The target was the topology modulation protein from Bacillota.

Target sequence: MKKVLVIGCPGTGKSTFSSRLSKESGLPVIHLDSFYWKPGWISCSNQEFDEILKNLLLQETYIMDGNYGRTLDFRIPFADTVYFFDFPRYLCLYRVIKRTIWNHGTTGEYMGKDCPESIDYKFIKSVWNFRKNQRMRIIKVLEKYKGSKNIVIFRKPKEVNNYFKSFSK

Starting minibinder sequence: EEPFFENEEDFLEYISRAAKRLAKLKGKKKALKELNDVLKKAFPGQGMSDEEFAEFEEEFEEDFFN

Co-folded model of the target and the binder:
């Protein structure tokens, strides 16, 4: 395992998984969100992001954390392993809203220092759009590589925890 | 299965209003139970039964809050 993609619905804990996998495997993590978003919640253009991705894909080892489904056809040929977080939509929404409930009345450390309500709205919107627009396309792309790449699909949090119990042994 | 809301705007309004209300509740465990009920209504025929929710929350809290 040298080149890993971590993809799936927002709010599924992909970043937490990627960090834990990095600790177990020794592979470096690339968090695509840190390249996609500029200050003030301004995103890259498609062309700018594609150039960034082309450069990142030159690295010999990585755990590339981020869904960015439009770019999957670019990224997957380089990967030997893909982790797909395919949680049901209601569960993704539950996790996103739970974080909002838990952070209410406290200064959340994540990206919400200037736009707390718009962040929640954006995350809720992206969960809705993921299931509607992207999930089936991702499944079709993964089907093409099922025989040549290691593809692991998680459908609920318990499966993620069980995966790590067997990983180091 | 199809969601109750076909329109993105209606869905976001319903969920966002519920999230704001639930975030103000003092009992966070109660708020999470009501959140499950909100999501069951948004996705008819999906979601967790009360027993499944209790089991899920036990596992989920272990992963998030320790």
């Amino acid at each position: 395992m040298k080149k890993v993609l971590v993809i799936g619905c927002p709010g599924t804990g992909k970043s937490t998984f990627s960090s834990r996998l990095s600790k177990e495997s020794g592979l470096p993590v690339i968090h695509l969100d840190s390249f996609y978003w500029k200050p003030g919640w301004i995103s890259c253009s498609n062309q700018e992001f594609d150039e960034i991705l082309k450069n990142l894909l030159l690295q010999e080892t990585y755990i590339m954390d981020g869904n960015y489904g439009r770019t999957l056809d670019f990224r997957i040929p380089f990967a030997d392993t893909v982790y797909f977080f395919d949680f049901p939509r209601y569960l993704c929404l539950y996790r996103v809203i739970k974080r909002t409930i838990w952070n209410h009345g406290t200064t959340g450390e994540y990206m919400g220092k200037d736009c707390p309500e718009s962040i929640d709205y954006k995350f809720i919107k992206s969960v809705w759009n993921f299931r509607k627009n992207q999930r089936m396309r991702i499944i079709k792309v993964l089907e093409k590589y099922k025989g040549s790449k290691n593809i692991v699909i998680f459908r609920k949090p318990k499966e993620v925890n069980n995966y790590f119990k067997s990983f180091s042994k | 299965e199809e969601p109750f809301f076909e329109n993105e705007e209606d869905f976001l309004e319903y969920i966002s209003r519920a999230a704001k209300r639930l975030a103000k509740l003092k009992g966070k465990k109660k708020a999470l139970k009501e959140l499950n009920d909100v999501l069951k209504k948004a996705f008819p025929g999906q979601g967790m039964s009360d027993e499944e929710f209790a089991e899920f929350e036990e596992e989920f809290e272990e992963d998030f809050f320790n």

All structures and binding outcomes described here were predicted by computation, not measured.

## Design 1: positions 15 and 32

Ile15Ser + Leu32Asp was predicted to be strongly deleterious, and the starting design remained the incumbent. Binder Ile15, in helix 1, had rested against target Ile124, while Leu32, in helix 2, had lain against target Lys98 and Trp102. The mutant could not be placed reliably on the target. Replacing hydrophobic contacts with polar groups was a likely cause, although neither mutation was tested alone.

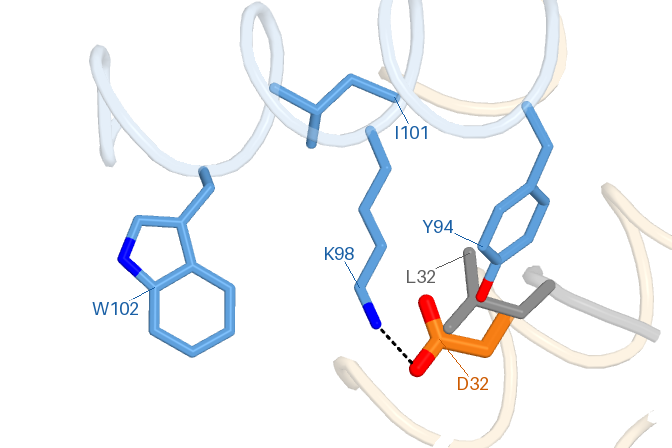
Leu32Asp beside target Tyr94, Lys98, Ile101 and Trp102, with the old side chain in gray, the new one in orange and target residues in blue. In every panel, a dashed line is a polar contact in that particular model; only those that persist from model to model count as bonds in the text.

## Design 2: position 11

With Phe11Leu, predicted binding was far weaker than the incumbent's. The binder's phenylalanine had reached from helix 1 to target Leu93 and Trp128, and no dependable complex emerged with leucine. Hydrophobicity alone was apparently insufficient here: the shorter, branched side chain may have lacked the necessary reach or shape.

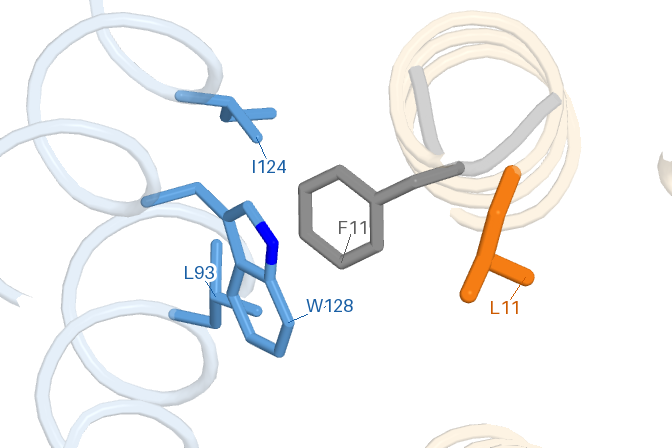
Phe11Leu with target Leu93, Ile124 and Trp128.

## Design 3: positions 11 and 60

The calculation heavily disfavored Phe11Met + Phe60Lys and left its binding mode unresolved. Besides changing the contact with target Leu93 and Trp128, the pair removed a helix 3 ring that had sat against target Tyr94, Arg95 and Pro157. A lysine there might have been repelled by Arg95, but this design alone could not separate the two mutations.

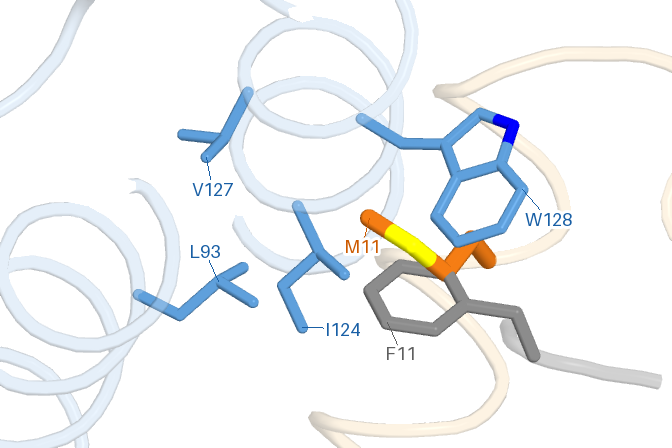
Phe11Met, laid onto the earlier design's pose, with target Leu93, Ile124, Val127 and Trp128.

## Design 4: positions 8 and 31

Glu8Asp + Ala31Tyr had a large negative predicted effect. In the incumbent, binder Glu8 touched target Trp128, and Ala31 in helix 2 touched target Ile101. A tyrosine may have been too bulky for the space an alanine occupied, but without a trustworthy model of the mutant, crowding remained a conjecture.

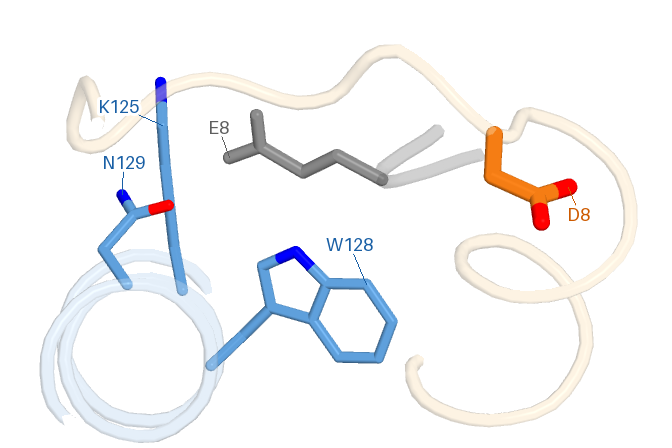
Glu8Asp, laid onto the earlier design's pose, with target Lys125, Trp128 and Asn129.

## Design 5: positions 10 and 11

Asp10Glu + Phe11Met was predicted to be neutral and was not adopted. Binder position 10 had no lasting contact with the target in either form. Met11 kept the contact with target Trp128 but lost Leu93, while binder Glu9 picked up target Tyr121 and binder Leu32 picked up target Ile101. Flexible methionine perhaps fitted where leucine could not, which made Phe60Lys the likelier liability in design 3.

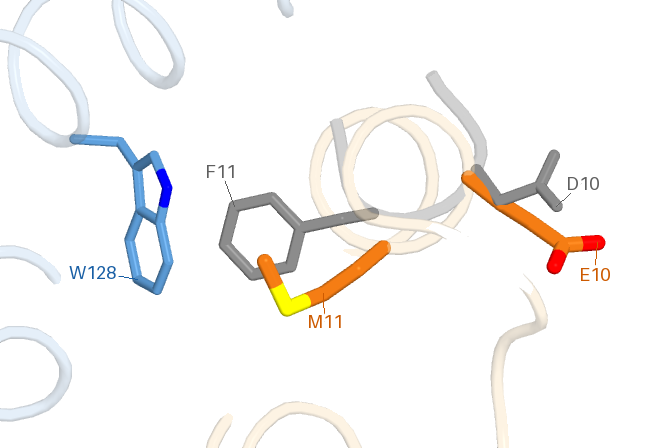
Asp10Glu + Phe11Met near target Trp128, with the old binder laid onto the new pose.

## Design 6: positions 24 and 35

Lys24Gln + Leu35Ser made predicted binding much weaker, with no credible bound arrangement. Binder Lys24 had not consistently touched the target, whereas Leu35 had nestled against target Tyr94 and Ile97. The more plausible cause was therefore the small, polar serine, which would cover that hydrophobic surface poorly.

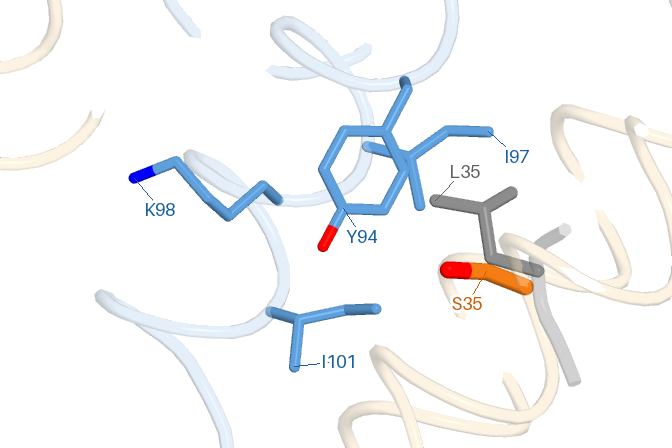
Leu35Ser with target Tyr94, Ile97, Lys98 and Ile101.

## Design 7: position 56

Phe56Leu was predicted to be beneficial, and this design became the incumbent. The helix 3 phenylalanine had contacted target Leu91, Tyr94 and Pro157, and leucine retained Leu91 and Tyr94. Elsewhere, binder Glu13 and Lys20 gained contacts with target Tyr121 and Asp120, respectively, and binder Phe11 lost target Leu93. Binder Lys28 moved its hydrogen bond from the backbone of target Trp102 to that of Ile101. The smaller side chain may have let the whole binder settle differently.

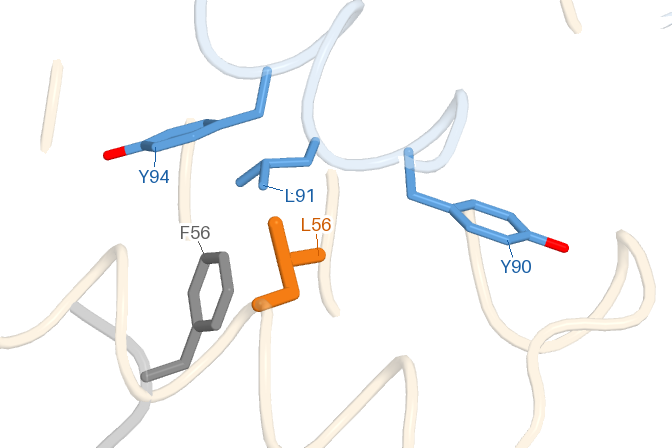
Phe56Leu with target Tyr90, Leu91 and Tyr94, the old binder laid onto the new pose.

## Design 8: position 35

Leu35Phe was disfavored by the calculation relative to the new incumbent. Leucine had fitted among target Tyr94, Ile97, Lys98 and Ile101, and phenylalanine kept all but Lys98. In helix 1, binder Ile15, Lys20 and Leu22 lost their respective contacts with target Ile124, Asp120 and Ile101, suggesting that the larger ring propped this helix away from the surface.

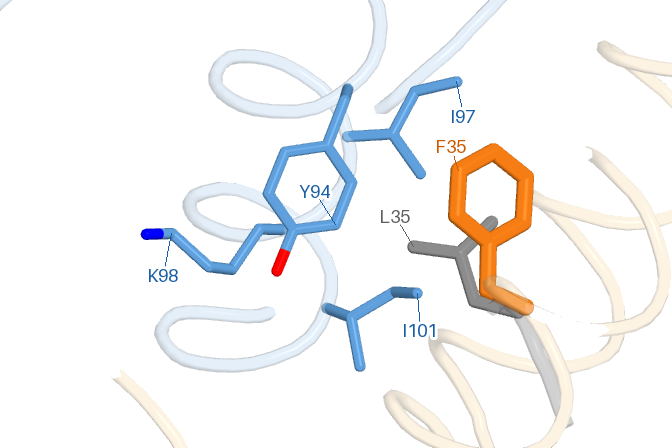
Leu35Phe among target Tyr94, Ile97, Lys98 and Ile101.

## Design 9: positions 23 and 52

Ala23Val + Glu52Asp left predicted binding essentially unchanged, so the incumbent stood. Valine added target Thr100 to alanine's contacts with Ile101 and His104, and either acid at binder position 52 lay against target Tyr90. Binder Leu32 traded target Ile101 for Tyr94, binder Glu55 reached target Lys156, and binder Phe60 lost target Tyr94. These shifts appeared to cancel.

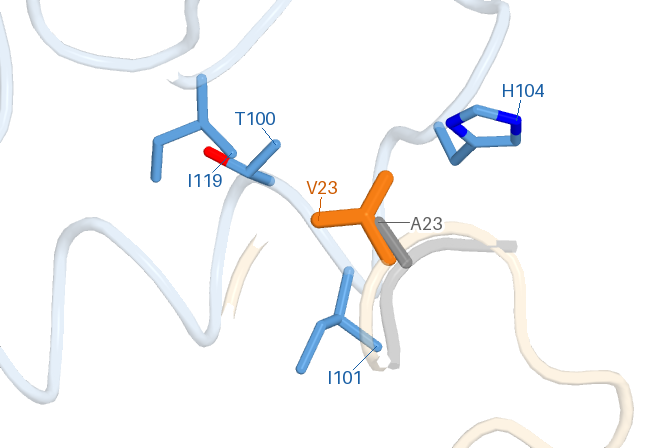
Ala23Val with target Thr100, Ile101, His104 and Ile119.

## Design 10: positions 3 and 16

For Pro3Leu + Ser16Tyr the predicted effect was positive, and both mutations were carried forward. Binder Ser16 had touched target Tyr121 and hydrogen-bonded to its backbone. Tyrosine gave up that bond but spread across target Ile119, Asp120, Tyr121 and Ile124, while binder Glu13, Ile15 and Lys20 lost contacts with the same patch. Neither residue at binder position 3 engaged the target steadily, so the broad ring was the likelier source of the gain, though it was never isolated.

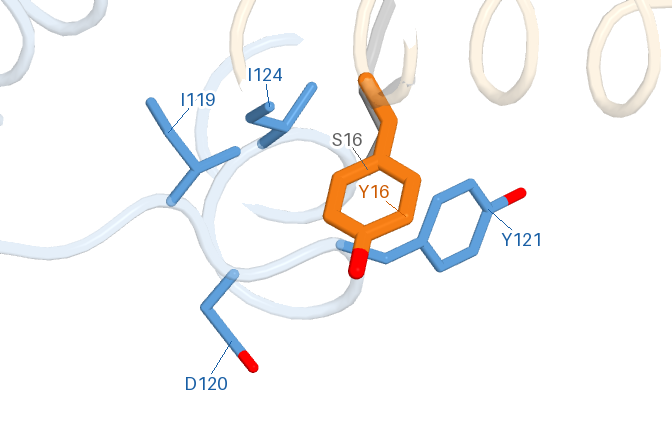
Ser16Tyr with target Ile119, Asp120, Tyr121 and Ile124.

## Design 11: positions 8 and 46

Glu8Asp + Gln46Met came out neutral in the prediction and was set aside. Binder Glu8 had leaned on target Trp128 and hydrogen-bonded to Asn129, but the shorter aspartate only grazed them. In the binder's loop, Met46 kept glutamine's contact with Trp128 and lost its backbone hydrogen bond to target Tyr90. Binder Phe11 regained target Leu93, perhaps in compensation, while binder Ala23 lost target Ile101 and binder Lys28 returned to the backbone of target Trp102.

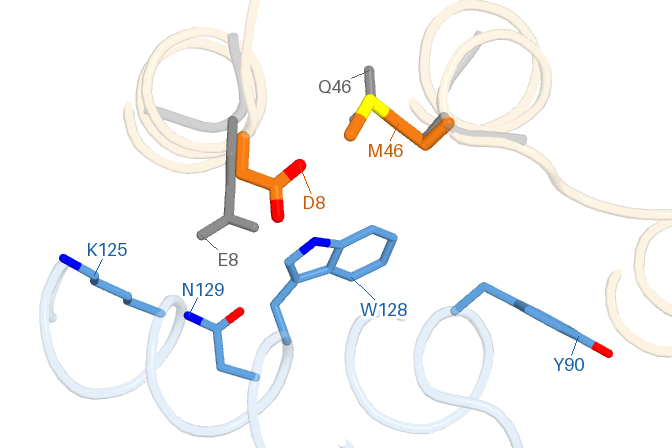
Glu8Asp + Gln46Met with target Tyr90, Lys125, Trp128 and Asn129.

## Design 12: position 23

Ala23Val on its own had no appreciable predicted effect and was not kept. Valine again added target Thr100 to the contacts with Ile101 and His104, while binder Lys20 lost touch with target Ile119. The site seemed to have room for a slightly larger side chain without rewarding it.

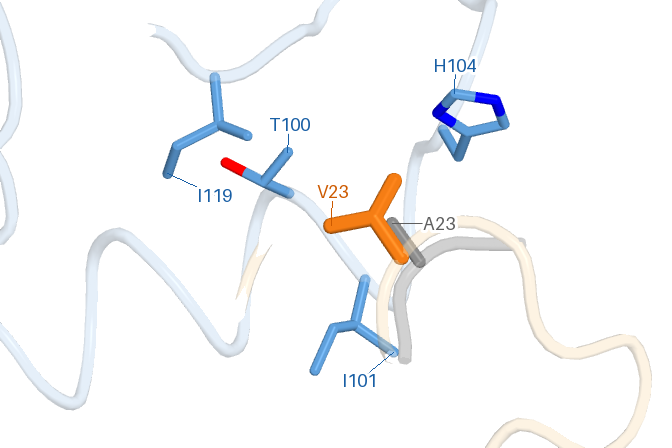
Ala23Val beside target Thr100, Ile101, His104 and Ile119.

## Design 13: positions 52 and 55

With Glu52Asp + Glu55Asp, predicted binding was stronger, and this design took over as the incumbent. Binder Glu55 had only brushed target Pro88 and Lys156, whereas Asp55 formed a salt bridge with Lys156, as did binder Glu51. Asp52 stayed against target Tyr90, which gained a hydrogen bond to the backbone of binder Gly47. Binder Ala31 also gained target Ile101, while binder Asn36 and Phe60 lost contacts with target Tyr94. Better charge pairing plausibly explained the result, but Glu55Asp was not tested alone.

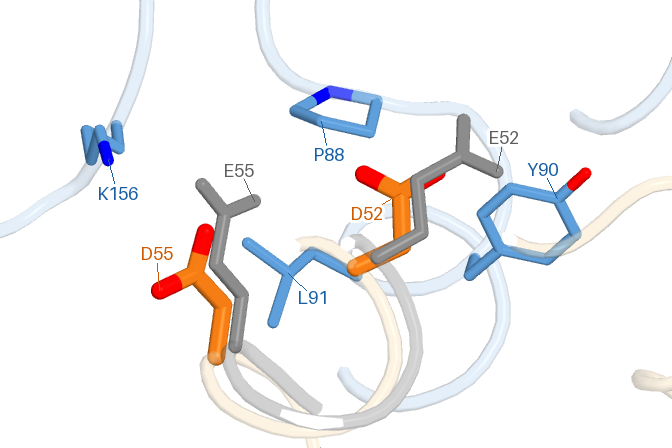
Glu52Asp + Glu55Asp with target Pro88, Tyr90, Leu91 and Lys156.

## Design 14: positions 8 and 30

Glu8Asp + Lys30Asp was predicted to be deleterious and was dropped. Binder Asp8 again lacked glutamate's hydrogen bond, merely skimming target Arg89, Trp128 and Asn129. Among other shifts, binder Ala31 lost target Ile101 and binder Phe43 lost target Trp128, although binder Asn36 recovered its bond to target Tyr94. Position 30 had no stable target contact before or after. Since Glu8Asp had been tolerated in design 11, the charge reversal in helix 2 may have contributed indirectly.

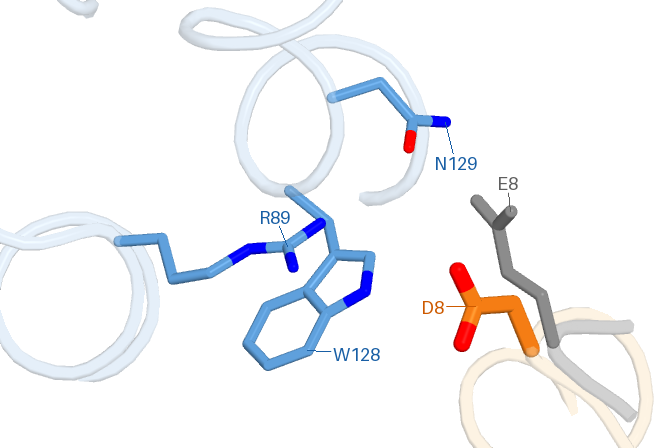
Glu8Asp with target Arg89, Trp128 and Asn129.

## Design 15: positions 35 and 55

Leu35Lys + Asp55Arg was sharply disfavored by the calculation, which found no convincing complex. Binder Leu35 had been surrounded by target Tyr94, Ile97, Lys98 and Ile101, and Asp55 had paired with target Lys156. Either mutation could have done the damage, the first by putting a charge into a largely hydrophobic site and the second by turning attraction into repulsion.

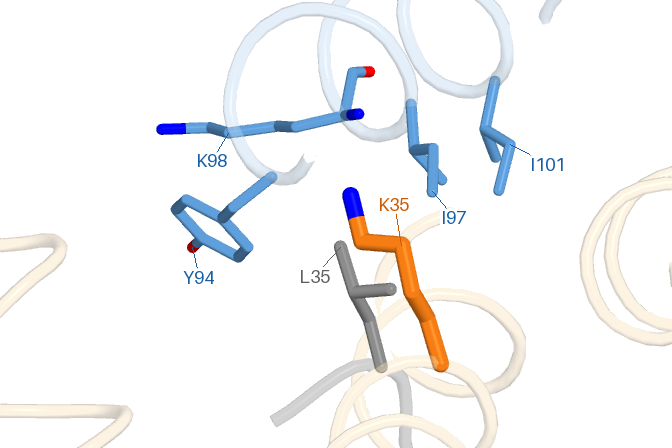
Leu35Lys with target Tyr94, Ile97, Lys98 and Ile101.

## Design 16: positions 46 and 53

Gln46Met + Phe53Glu was predicted to be neutral, leaving the incumbent in place. Binder Met46 preserved both the contact with target Trp128 and the hydrogen bond to target Tyr90, which used the binder's backbone and so did not need glutamine. Binder Phe53 had touched target Tyr94 at the start but no longer engaged the target consistently, nor did glutamate, which probably explained the tolerance.

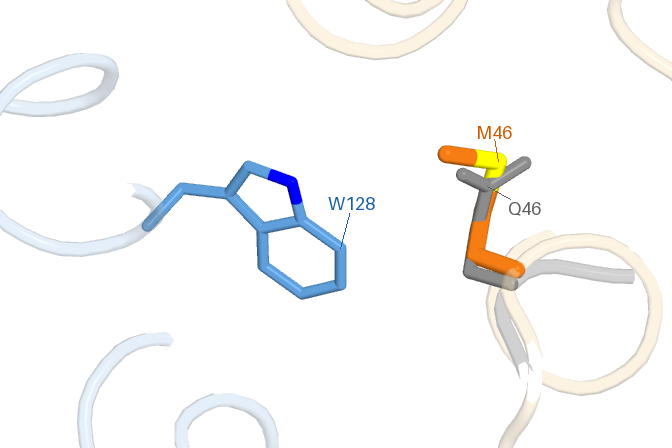
Gln46Met beside target Trp128.

## The overall best and what the predictions favored

Design 13 was the best overall, with far stronger predicted binding than the start and a confidently modelled interface. It carried Pro3Leu + Ser16Tyr + Glu52Asp + Glu55Asp + Phe56Leu.

Final sequence: EELFFENEEDFLEYIYRAAKRLAKLKGKKKALKELNDVLKKAFPGQGMSDEDFADLEEEFEEDFFN

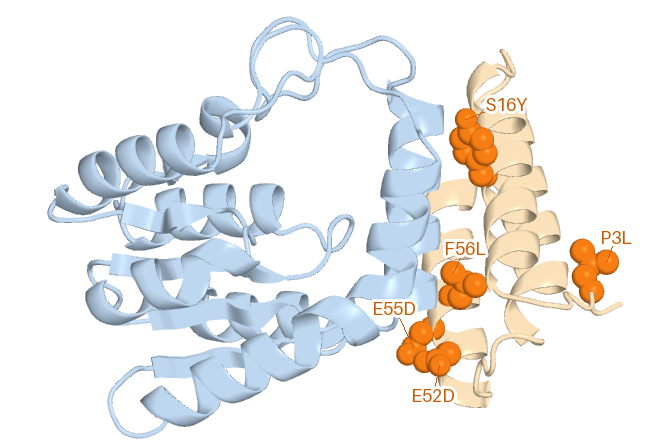
The whole final complex, with the target in pale blue, the binder in pale orange and side chains that differ from the start as orange spheres.

The predictions favored closely fitted hydrophobic side chains along the target helix bearing Tyr90, Leu93, Tyr94, Ile97 and Ile101. Binder Leu35 was central, supported by Ala31, Leu32, Leu39 and Phe43, and leucine was preferred to phenylalanine at both 35 and 56. In helix 1, Phe11 faced target Trp128, where methionine was tolerated and leucine was not. Binder Leu12, Ile15 and the broad ring of Tyr16 covered the patch around target Tyr121 and Ile124.

Around this core, the favored design set helix 3 acids against the target's basic residues: Glu51 and Asp55 with Lys156, Glu58 with Lys158, Glu59 with Arg95 and Lys98, and Asp63 with Lys98. The backbone of binder residues 46 to 48 hydrogen-bonded to target Tyr90, and Glu8 reached target Asn129 where aspartate fell short. Binder positions 10, 23, 46 and 53 accepted the substitutions tried without predicted gain.

On the less certain evidence of paired mutations, the predictions favored avoiding polar or charged residues at binder positions 15, 32 and 35, a bulky ring at 31, and positive charge at 55 or 60.